Designing an antibody Fv against a clostridial acyl carrier protein

An acidic protein surface poses a chemical problem: its carboxylates give up water reluctantly, yet a binder must approach them to reach the nonpolar side chains in between. The target here, an acyl carrier protein from Clostridia, presented such a surface, largely on helices.

Target sequence: MNMITKDVQKIVADLLAVDIEEVTLSARLIEDLNADSLDAVELAMSLEEHFEITVEDDEIERMNSVSDIVETIKRHRPDLEA

Starting Fv: VH: EVQLLESGGGLVQPGGSLRLSCAASGFTVSKSASMWVRQAPGKGLEWVSGILGYGKTKVYADSVKGRFTISRDNSKNTLYLQMNSLRAEDTAVYYCAYYYFDPKKLTRNLIWGQGTMVTVSS VL: DIQMTQSPSTLSASVGDRVTITCRASQSIGNGLAWYQQKPGKAPKLLIYKGSILPSGVPSRFSGSGSGTEFTLTISSLQPDDFATYYCQQRNDPHTFGQGTKVEIK

In silico complex, binder last:
Amino acid sequence: MNMITKDVQKIVADLLAVDIEEVTLSARLIEDLNADSLDAVELAMSLEEHFEITVEDDEIERMNSVSDIVETIKRHRPDLEA
Amino acid sequence: EVQLLESGGGLVQPGGSLRLSCAASGFTVSKSASMWVRQAPGKGLEWVSGILGYGKTKVYADSVKGRFTISRDNSKNTLYLQMNSLRAEDTAVYYCAYYYFDPKKLTRNLIWGQGTMVTVSS
Amino acid sequence: DIQMTQSPSTLSASVGDRVTITCRASQSIGNGLAWYQQKPGKAPKLLIYKGSILPSGVPSRFSGSGSGTEFTLTISSLQPDDFATYYCQQRNDPHTFGQGTKVEIK
């Protein structure tokens, strides 16, 4: 079981106020989940708090889908994969 | 305590320049969305410019594009608005504002300065 | 830019009245709408974000509804503190405000 994926999906669903079933790995934040211009800031802060990481601005701009978020977290916390 | 202190307003002639400053205390500005909003005397709010996405994306209203430049100095915890080629229609109170999200409390605040008056008149 | 149109521009009301203010976007903005209250000489105060969510500390008599292009701010029972000007704002880039609705004492 991949705890990063489950945790990301829950954080995204809670922040964007969407059903967890809509938060698939392929779901796009803006186009599929209706994220707005401030949701990216809030999402990054929630991920940083939960995973105890620092997300860079250029990483945030590349986070277009749920799978992009998961890959970003994996780069910062490879210890959580093991 | 979170606070904003605006400065740099004043009287200027058309075609002149001013630089507005907004010094923040009580939080780190590098992770906050930030903006300038203006209000002409007796008129409504007009969004002027903003810095989004942890500071990489700068956006301007069409009415100021090419004349105004928003910037942020993270070492001084300060937001700036450089205003060039000023016109009479730029006369307004200019507010800075920061979007602050506390992920532990799940609280959202939009923190505003008191405003600084810019008057563009001959 | 997305244009935001509020109606009415001015509204006269009495304490206890139910007040409704409408905001229309020129194109769909999903739920990306905020409402602000502003009193003379003061900076605006956030009342509603994402169309319907109240920040902590905002009285429950305020509510927001709508999505897409049509949004409504409702004050269920107007209080003396609620006489102010109200603005909607879309949160897409660039962020534009409606022209405002002034709520006055009847």

Every structure and binding outcome below came from computation rather than experiment. Binder residues carry H: (heavy chain) or L: (light chain), target residues have no prefix, and numbering is sequential along each chain. Each step mutated the incumbent, the best design so far.

Step 1. H:F101W/H:K104N changed CDR-H3, where the phenylalanine lay against L15, E42 and M45 and the lysine against E49. With these mutations, the binder likely ranked alongside the starting design, which remained the incumbent. Tryptophan kept the ring's contacts and hydrogen-bonded to S46, while asparagine only grazed E49. A larger ring apparently fitted, though small gains and losses may have cancelled.

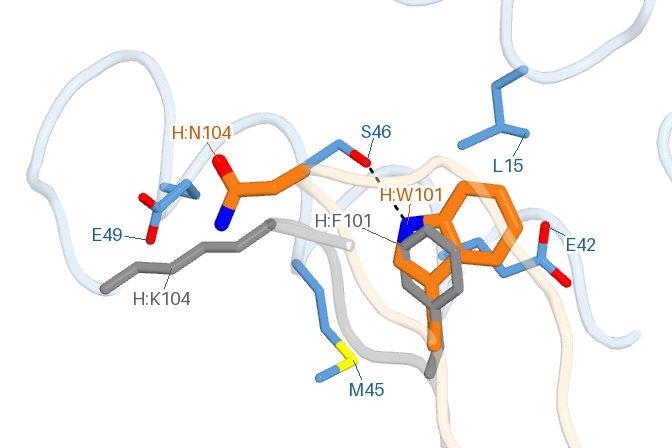
H:F101W/H:K104N near L15, E42, M45, S46 and E49, with old side chains gray, new ones orange and target residues blue. In every panel, a dashed line is a polar contact in that particular model; only those that persist from model to model count as bonds in the text.

Step 2. H:L52F/L:G32N replaced a CDR-H2 leucine that brushed S37 and a CDR-L1 glycine that brushed D36. Once both were in the sequence, predicted affinity was far higher, and they were carried forward. Phenylalanine packed against S37 and L38, while asparagine met D36 and hydrogen-bonded to the N34 backbone. L:K50 also gained a salt bridge to D36. Either mutation, or both, could have helped by filling out a marginal contact.

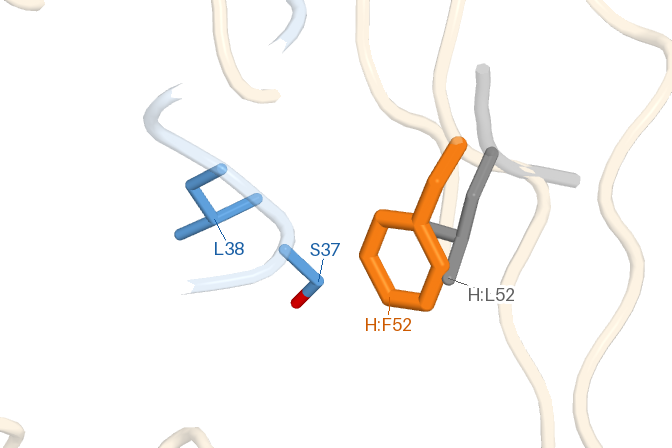
H:L52F beside S37 and L38.

Step 3. H:Y54R/H:P103L removed a CDR-H2 tyrosine that touched A44, M45, E48, D57 and I60, and a CDR-H3 proline resting on M45 and E49. In terms of predicted binding, the pair made the binder inferior to the incumbent. Arginine formed salt bridges with E48 and D57, and leucine kept the proline's partners, but neighboring backbone hydrogen bonds to D57 disappeared. The new charge pairs may not have repaid their desolvation, or CDR-H3 may have needed proline's rigidity.

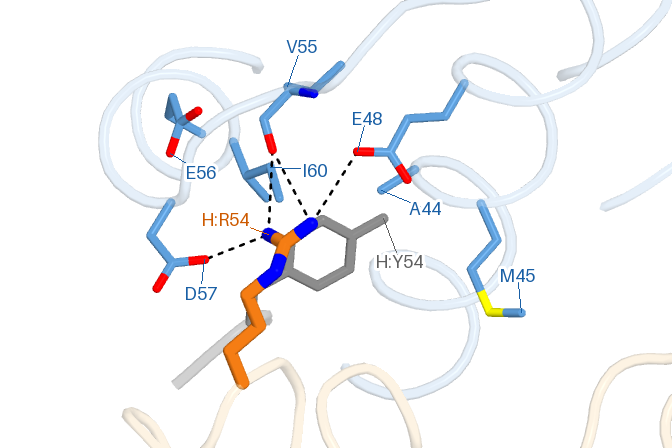
H:Y54R among A44, M45, E48, V55, D57 and I60.

Step 4. H:F52W/H:Y54L/H:K104F altered the ring on S37 and L38, the same tyrosine, and the lysine beside E49. As a result, affinity was predicted to be lost, and the incumbent stood. Tryptophan added a hydrogen bond to S37, but leucine retained only D57, and H:K56 let go of that residue. Phenylalanine offered E49 no compensating charge. The cost could not be assigned to any one mutation.

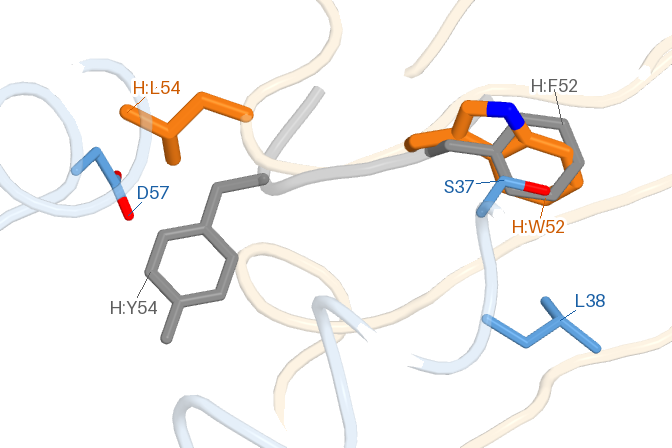
H:Y54L and H:F52W near S37, L38 and D57, with the old binder laid onto the new pose.

Step 5. H:S32I/L:N32R exchanged a CDR-H1 serine that grazed V41 and the asparagine bonded to the N34 backbone. With this pair, the binder likely ranked below the incumbent. Isoleucine found no steady partner. Arginine reached the backbone of I30 and A35 but made no salt bridge with D36, and H:Y54 slipped off M45. The added bulk may have shifted the Fv unfavorably.

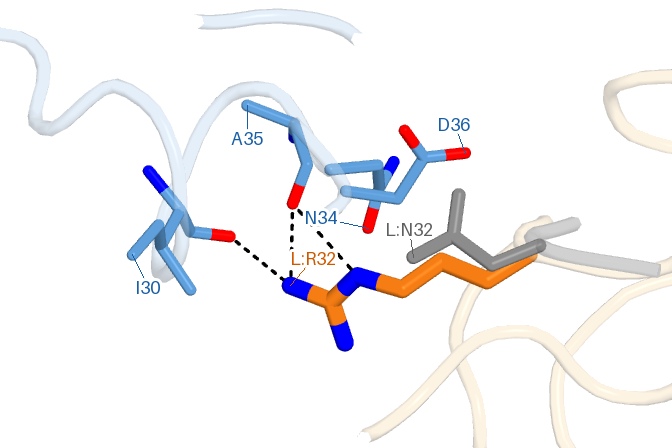
L:N32R with I30, N34, A35 and D36.

Step 6. H:G53L/H:Y99H replaced a CDR-H2 glycine close to V41 and D57, and a CDR-H3 tyrosine that lay on L38 and hydrogen-bonded to E42. Once these were in place, computed affinity was lower, and neither was kept. Histidine preserved the tyrosine's contacts and leucine reached I60, but H:F52 lost S37 and H:Y54 lost A44. A side chain at H:53 plausibly disturbed its neighbors.

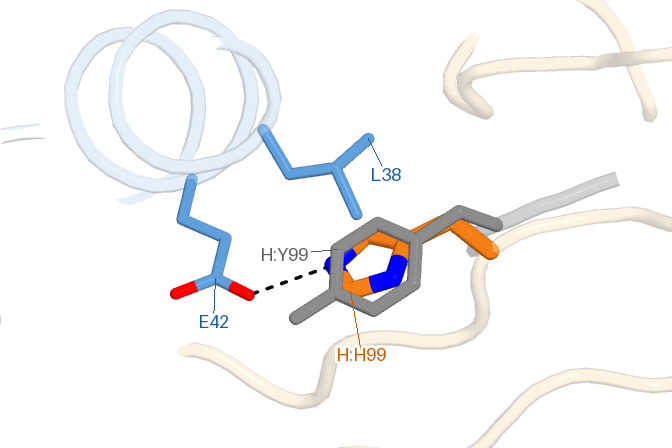
H:Y99H against L38 and E42.

Step 7. H:Y54P/H:R108S removed the broadly contacting tyrosine and a CDR-H3 arginine salt-bridged to E42. For binding the target, this presumably made the design superior, and it became the incumbent. Proline packed only against D57, and serine hydrogen-bonded to E42. Elsewhere, H:L106 reached D14, H:K104 paired with E49, and L:N31 bonded to the L16 backbone. Since arginine and leucine at H:54 had accompanied losses, removing tyrosine seemed an insufficient explanation; proline's constraint or the smaller H:108 may have let the loops settle differently.

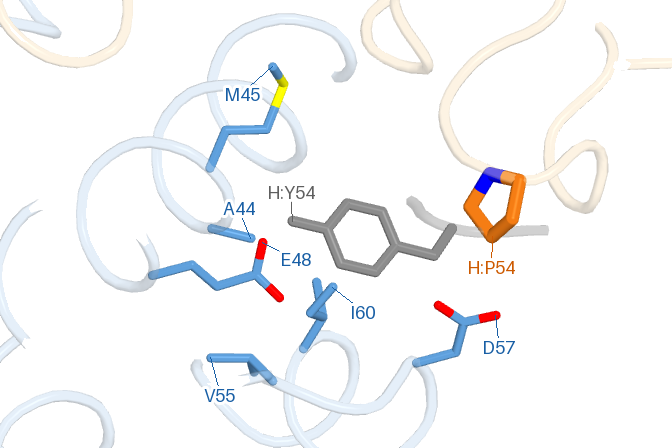
H:Y54P among A44, M45, E48, V55, D57 and I60.

Step 8. H:F101L/L:N31L placed leucines at the ring covering L15, E42 and M45 and at the CDR-L1 asparagine bonded to the backbone of L16 and A17. A large amount of predicted affinity was lost as a result, and the pair was dropped. The complex could not be modelled with confidence. Leucine has neither a flat aromatic face nor a hydrogen-bonding side chain, so either change could have removed an anchor.

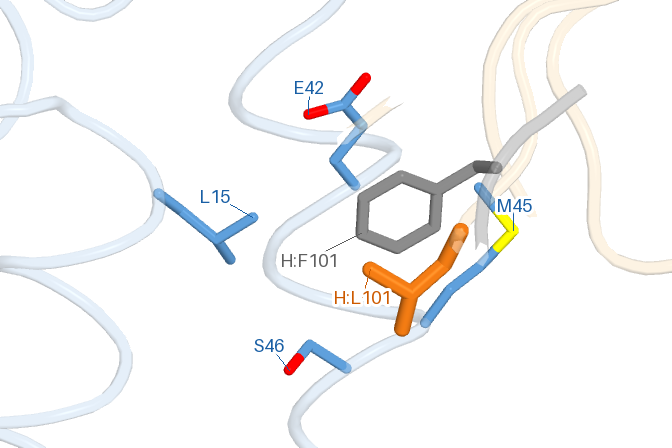
H:F101L with L15, E42, M45 and S46.

Step 9. H:A33R/H:G53S enlarged a CDR-H1 alanine that skimmed L38 and the glycine near V41. With these mutations, the binder likely ranked far below the incumbent. Arginine packed against L38, V41 and E42 and formed a salt bridge with E42, while serine merely grazed D57. Despite the added contacts, burying a long, charged side chain among nonpolar ones may have been costly, as may the loss of glycine.

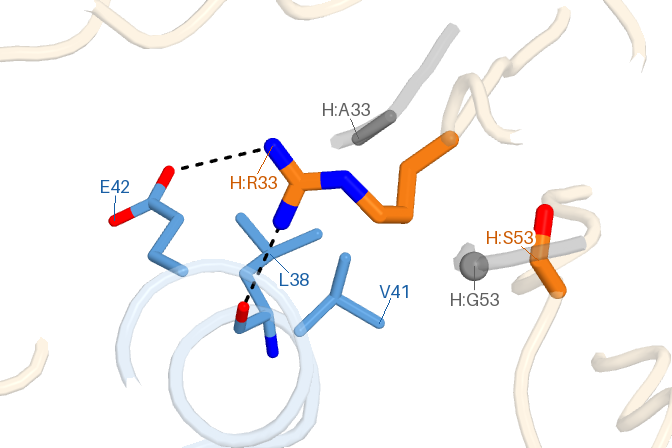
H:A33R/H:G53S near L38, V41 and E42.

Step 10. H:S32L/H:A33G changed adjacent CDR-H1 residues that lightly touched V41 and L38, respectively. Once the pair was in the sequence, expected affinity was higher, making this the new incumbent. Neither new residue made much contact, but H:K31 now packed against M45, and H:P54 against V41 and I60. The benefit was probably indirect, perhaps because glycine made room for a closer approach.

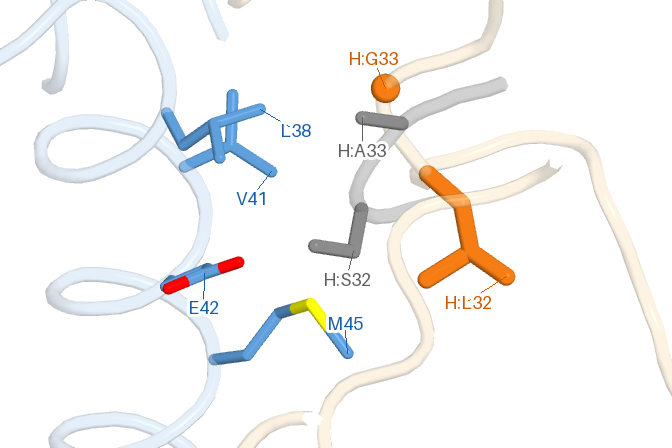
H:S32L/H:A33G near L38, V41, E42 and M45.

Step 11. H:G33L/H:F101Y/H:K104R altered that glycine near L38, the ring on L15, E42 and M45, and the lysine at E49. In modelled binding, the variant was far inferior to the incumbent. Leucine met L38, tyrosine hydrogen-bonded to S46, and arginine paired with E49. However, H:F52 lost L38, and H:P54 lost V41 and I60. Tryptophan had made the same S46 bond without net penalty, so crowding at H:33 was the likelier cause, consistent with steps 9 and 10.

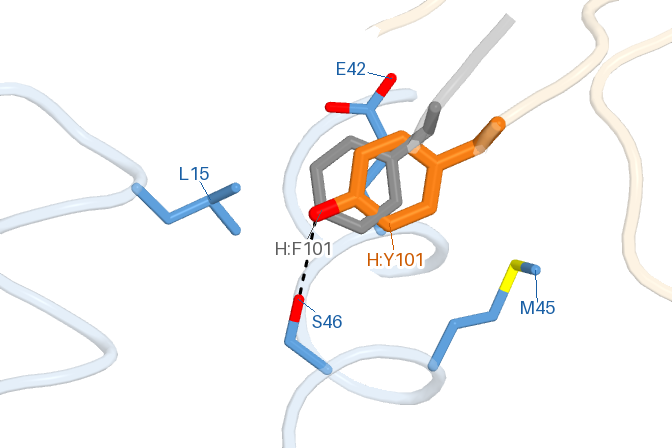
H:F101Y with L15, E42, M45 and S46.

Step 12. H:K105T/H:L106I/L:I53V changed a CDR-H3 lysine without steady contacts, the adjacent leucine on D14 and S46, and a CDR-L2 isoleucine on A17. As a result, affinity was predicted to be gained, and all were carried forward. Isoleucine packed against I11, D14 and L15, whereas threonine had no steady partner and valine drew back from A17. Better nonpolar packing by the β-branched H:I106 was the most visible explanation.

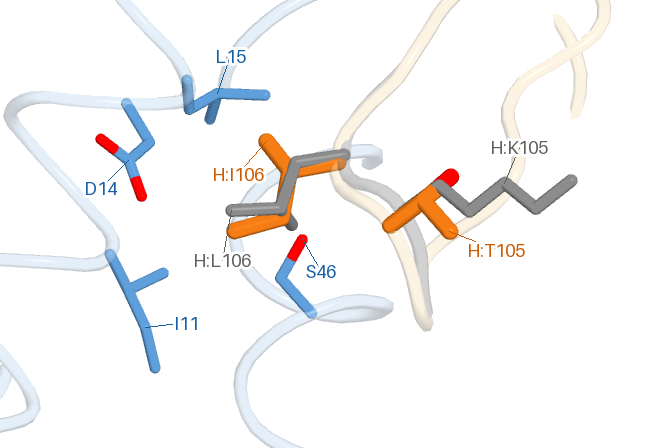
H:L106I/H:K105T near I11, D14, L15 and S46.

Step 13. H:F101L/L:G30D replaced the ring on L15, E42 and M45 and a CDR-L1 glycine just touching N34. With this combination, the binder likely ranked far below the incumbent. Leucine kept L15 and M45 but traded E42 for S46, and both H:K31 and H:P103 left M45. Aspartate met N34, bringing negative charge toward an acidic surface. Repulsion may have contributed, although the recurrence of H:F101L from step 8 cast suspicion on the missing ring.

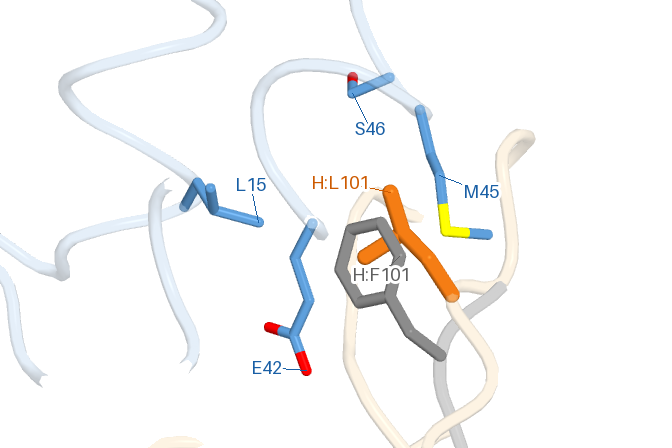
H:F101L beside L15, E42, M45 and S46.

Step 14. H:F101S/L:N32Y altered the same ring and the asparagine touching N34 and D36. Once both were present, predicted affinity was far lower, and the incumbent stayed. No reliable binding geometry emerged. Serine could hardly have covered L15 and M45, and tyrosine may have been too bulky for the target loop, much as arginine may have been in step 5.

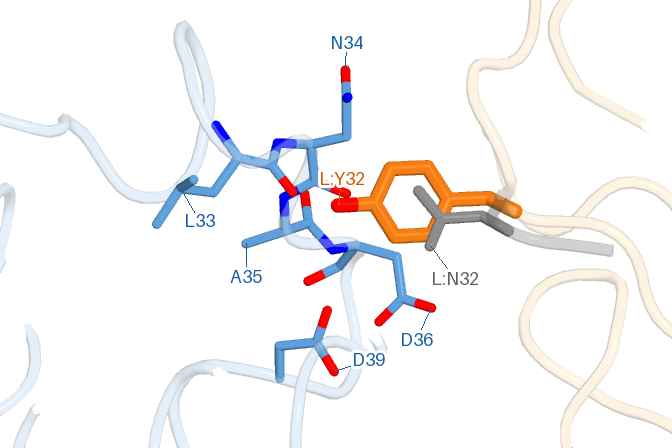
L:N32Y near L33, N34, A35, D36 and D39, with the variant laid onto the earlier design's pose.

Step 15. H:Y99I/H:I106L replaced the tyrosine on L38 and reverted the isoleucine on I11, D14 and L15. In terms of binding, this presumably left the design far inferior to the incumbent. H:I99 still touched L38, but L:H95 no longer did, and H:L106 retained only D14. The lost nonpolar packing supported the reading of step 12, though removing the tyrosine ring may also have mattered.

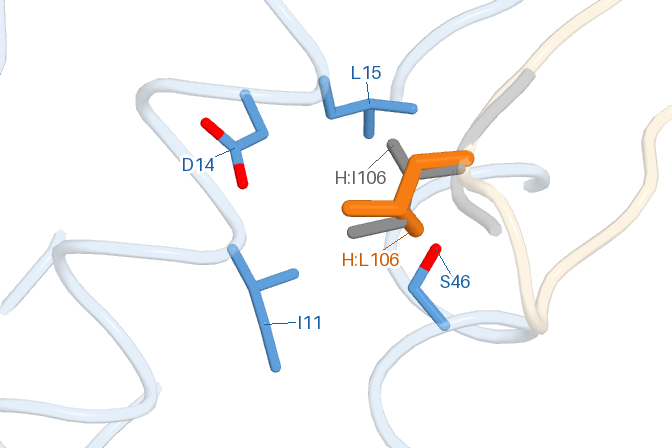
H:I106L with I11, D14, L15 and S46.

Step 16. H:P103H/L:N92T changed the proline on M45 and E49 and a CDR-L3 asparagine that brushed D36 and S37. As a result, much of the computed affinity was lost, and the pair was discarded. Histidine kept the proline's partners, and threonine made no steady contact. H:F101 and H:K31 lost M45, and H:K104 lost E49, suggesting that proline had held the loop in shape.

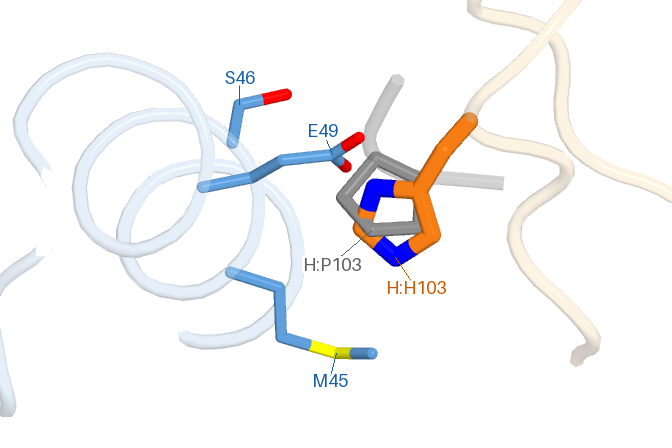
H:P103H beside M45, S46 and E49.

The best design was therefore that of step 12, predicted to bind far better than the start, with a confidently modelled interface. It carried H:S32L/H:A33G/H:L52F/H:Y54P/H:K105T/H:L106I/H:R108S and L:G32N/L:I53V.

Final Fv: VH: EVQLLESGGGLVQPGGSLRLSCAASGFTVSKLGSMWVRQAPGKGLEWVSGIFGPGKTKVYADSVKGRFTISRDNSKNTLYLQMNSLRAEDTAVYYCAYYYFDPKTITSNLIWGQGTMVTVSS VL: DIQMTQSPSTLSASVGDRVTITCRASQSIGNNLAWYQQKPGKAPKLLIYKGSVLPSGVPSRFSGSGSGTEFTLTISSLQPDDFATYYCQQRNDPHTFGQGTKVEIK

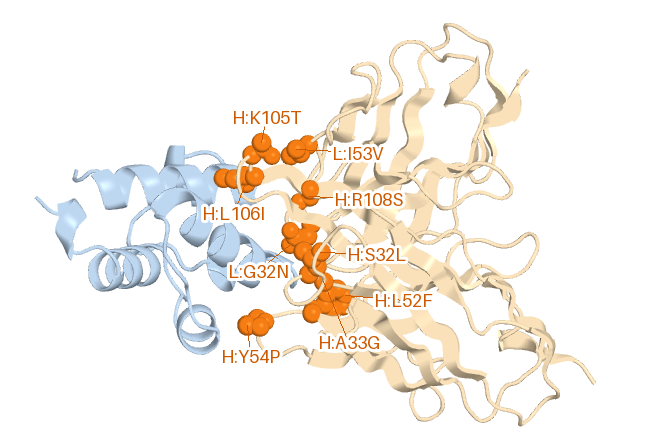
The whole final complex, with the target pale blue, the binder pale orange and side chains that differ from the start as orange spheres.

Although mutations were never tested singly, the predictions favored close coverage of this target's nonpolar patches. That meant an aromatic ring at H:101 over L15 and M45, isoleucine at H:106 against I11 and L15, and phenylalanine at H:52 with tyrosine at H:99 around L38. Prolines suited H:54, against V41 and I60, and H:103, against M45 and E49. On the polar side, the favored design used asparagines at L:31 and L:32 to bond to the target backbone, L:H95 to bond to S37, and lysines at L:50 and H:31 to pair with D36, D39 and E48.

The predictions disfavored designs with bulk at H:33 or L:32, a side chain at H:53, a nonaromatic residue at H:101, or no proline at H:103. Acidic as the target was, every variant that introduced an arginine was predicted to bind worse, so fit appeared to count for more than additional salt bridges.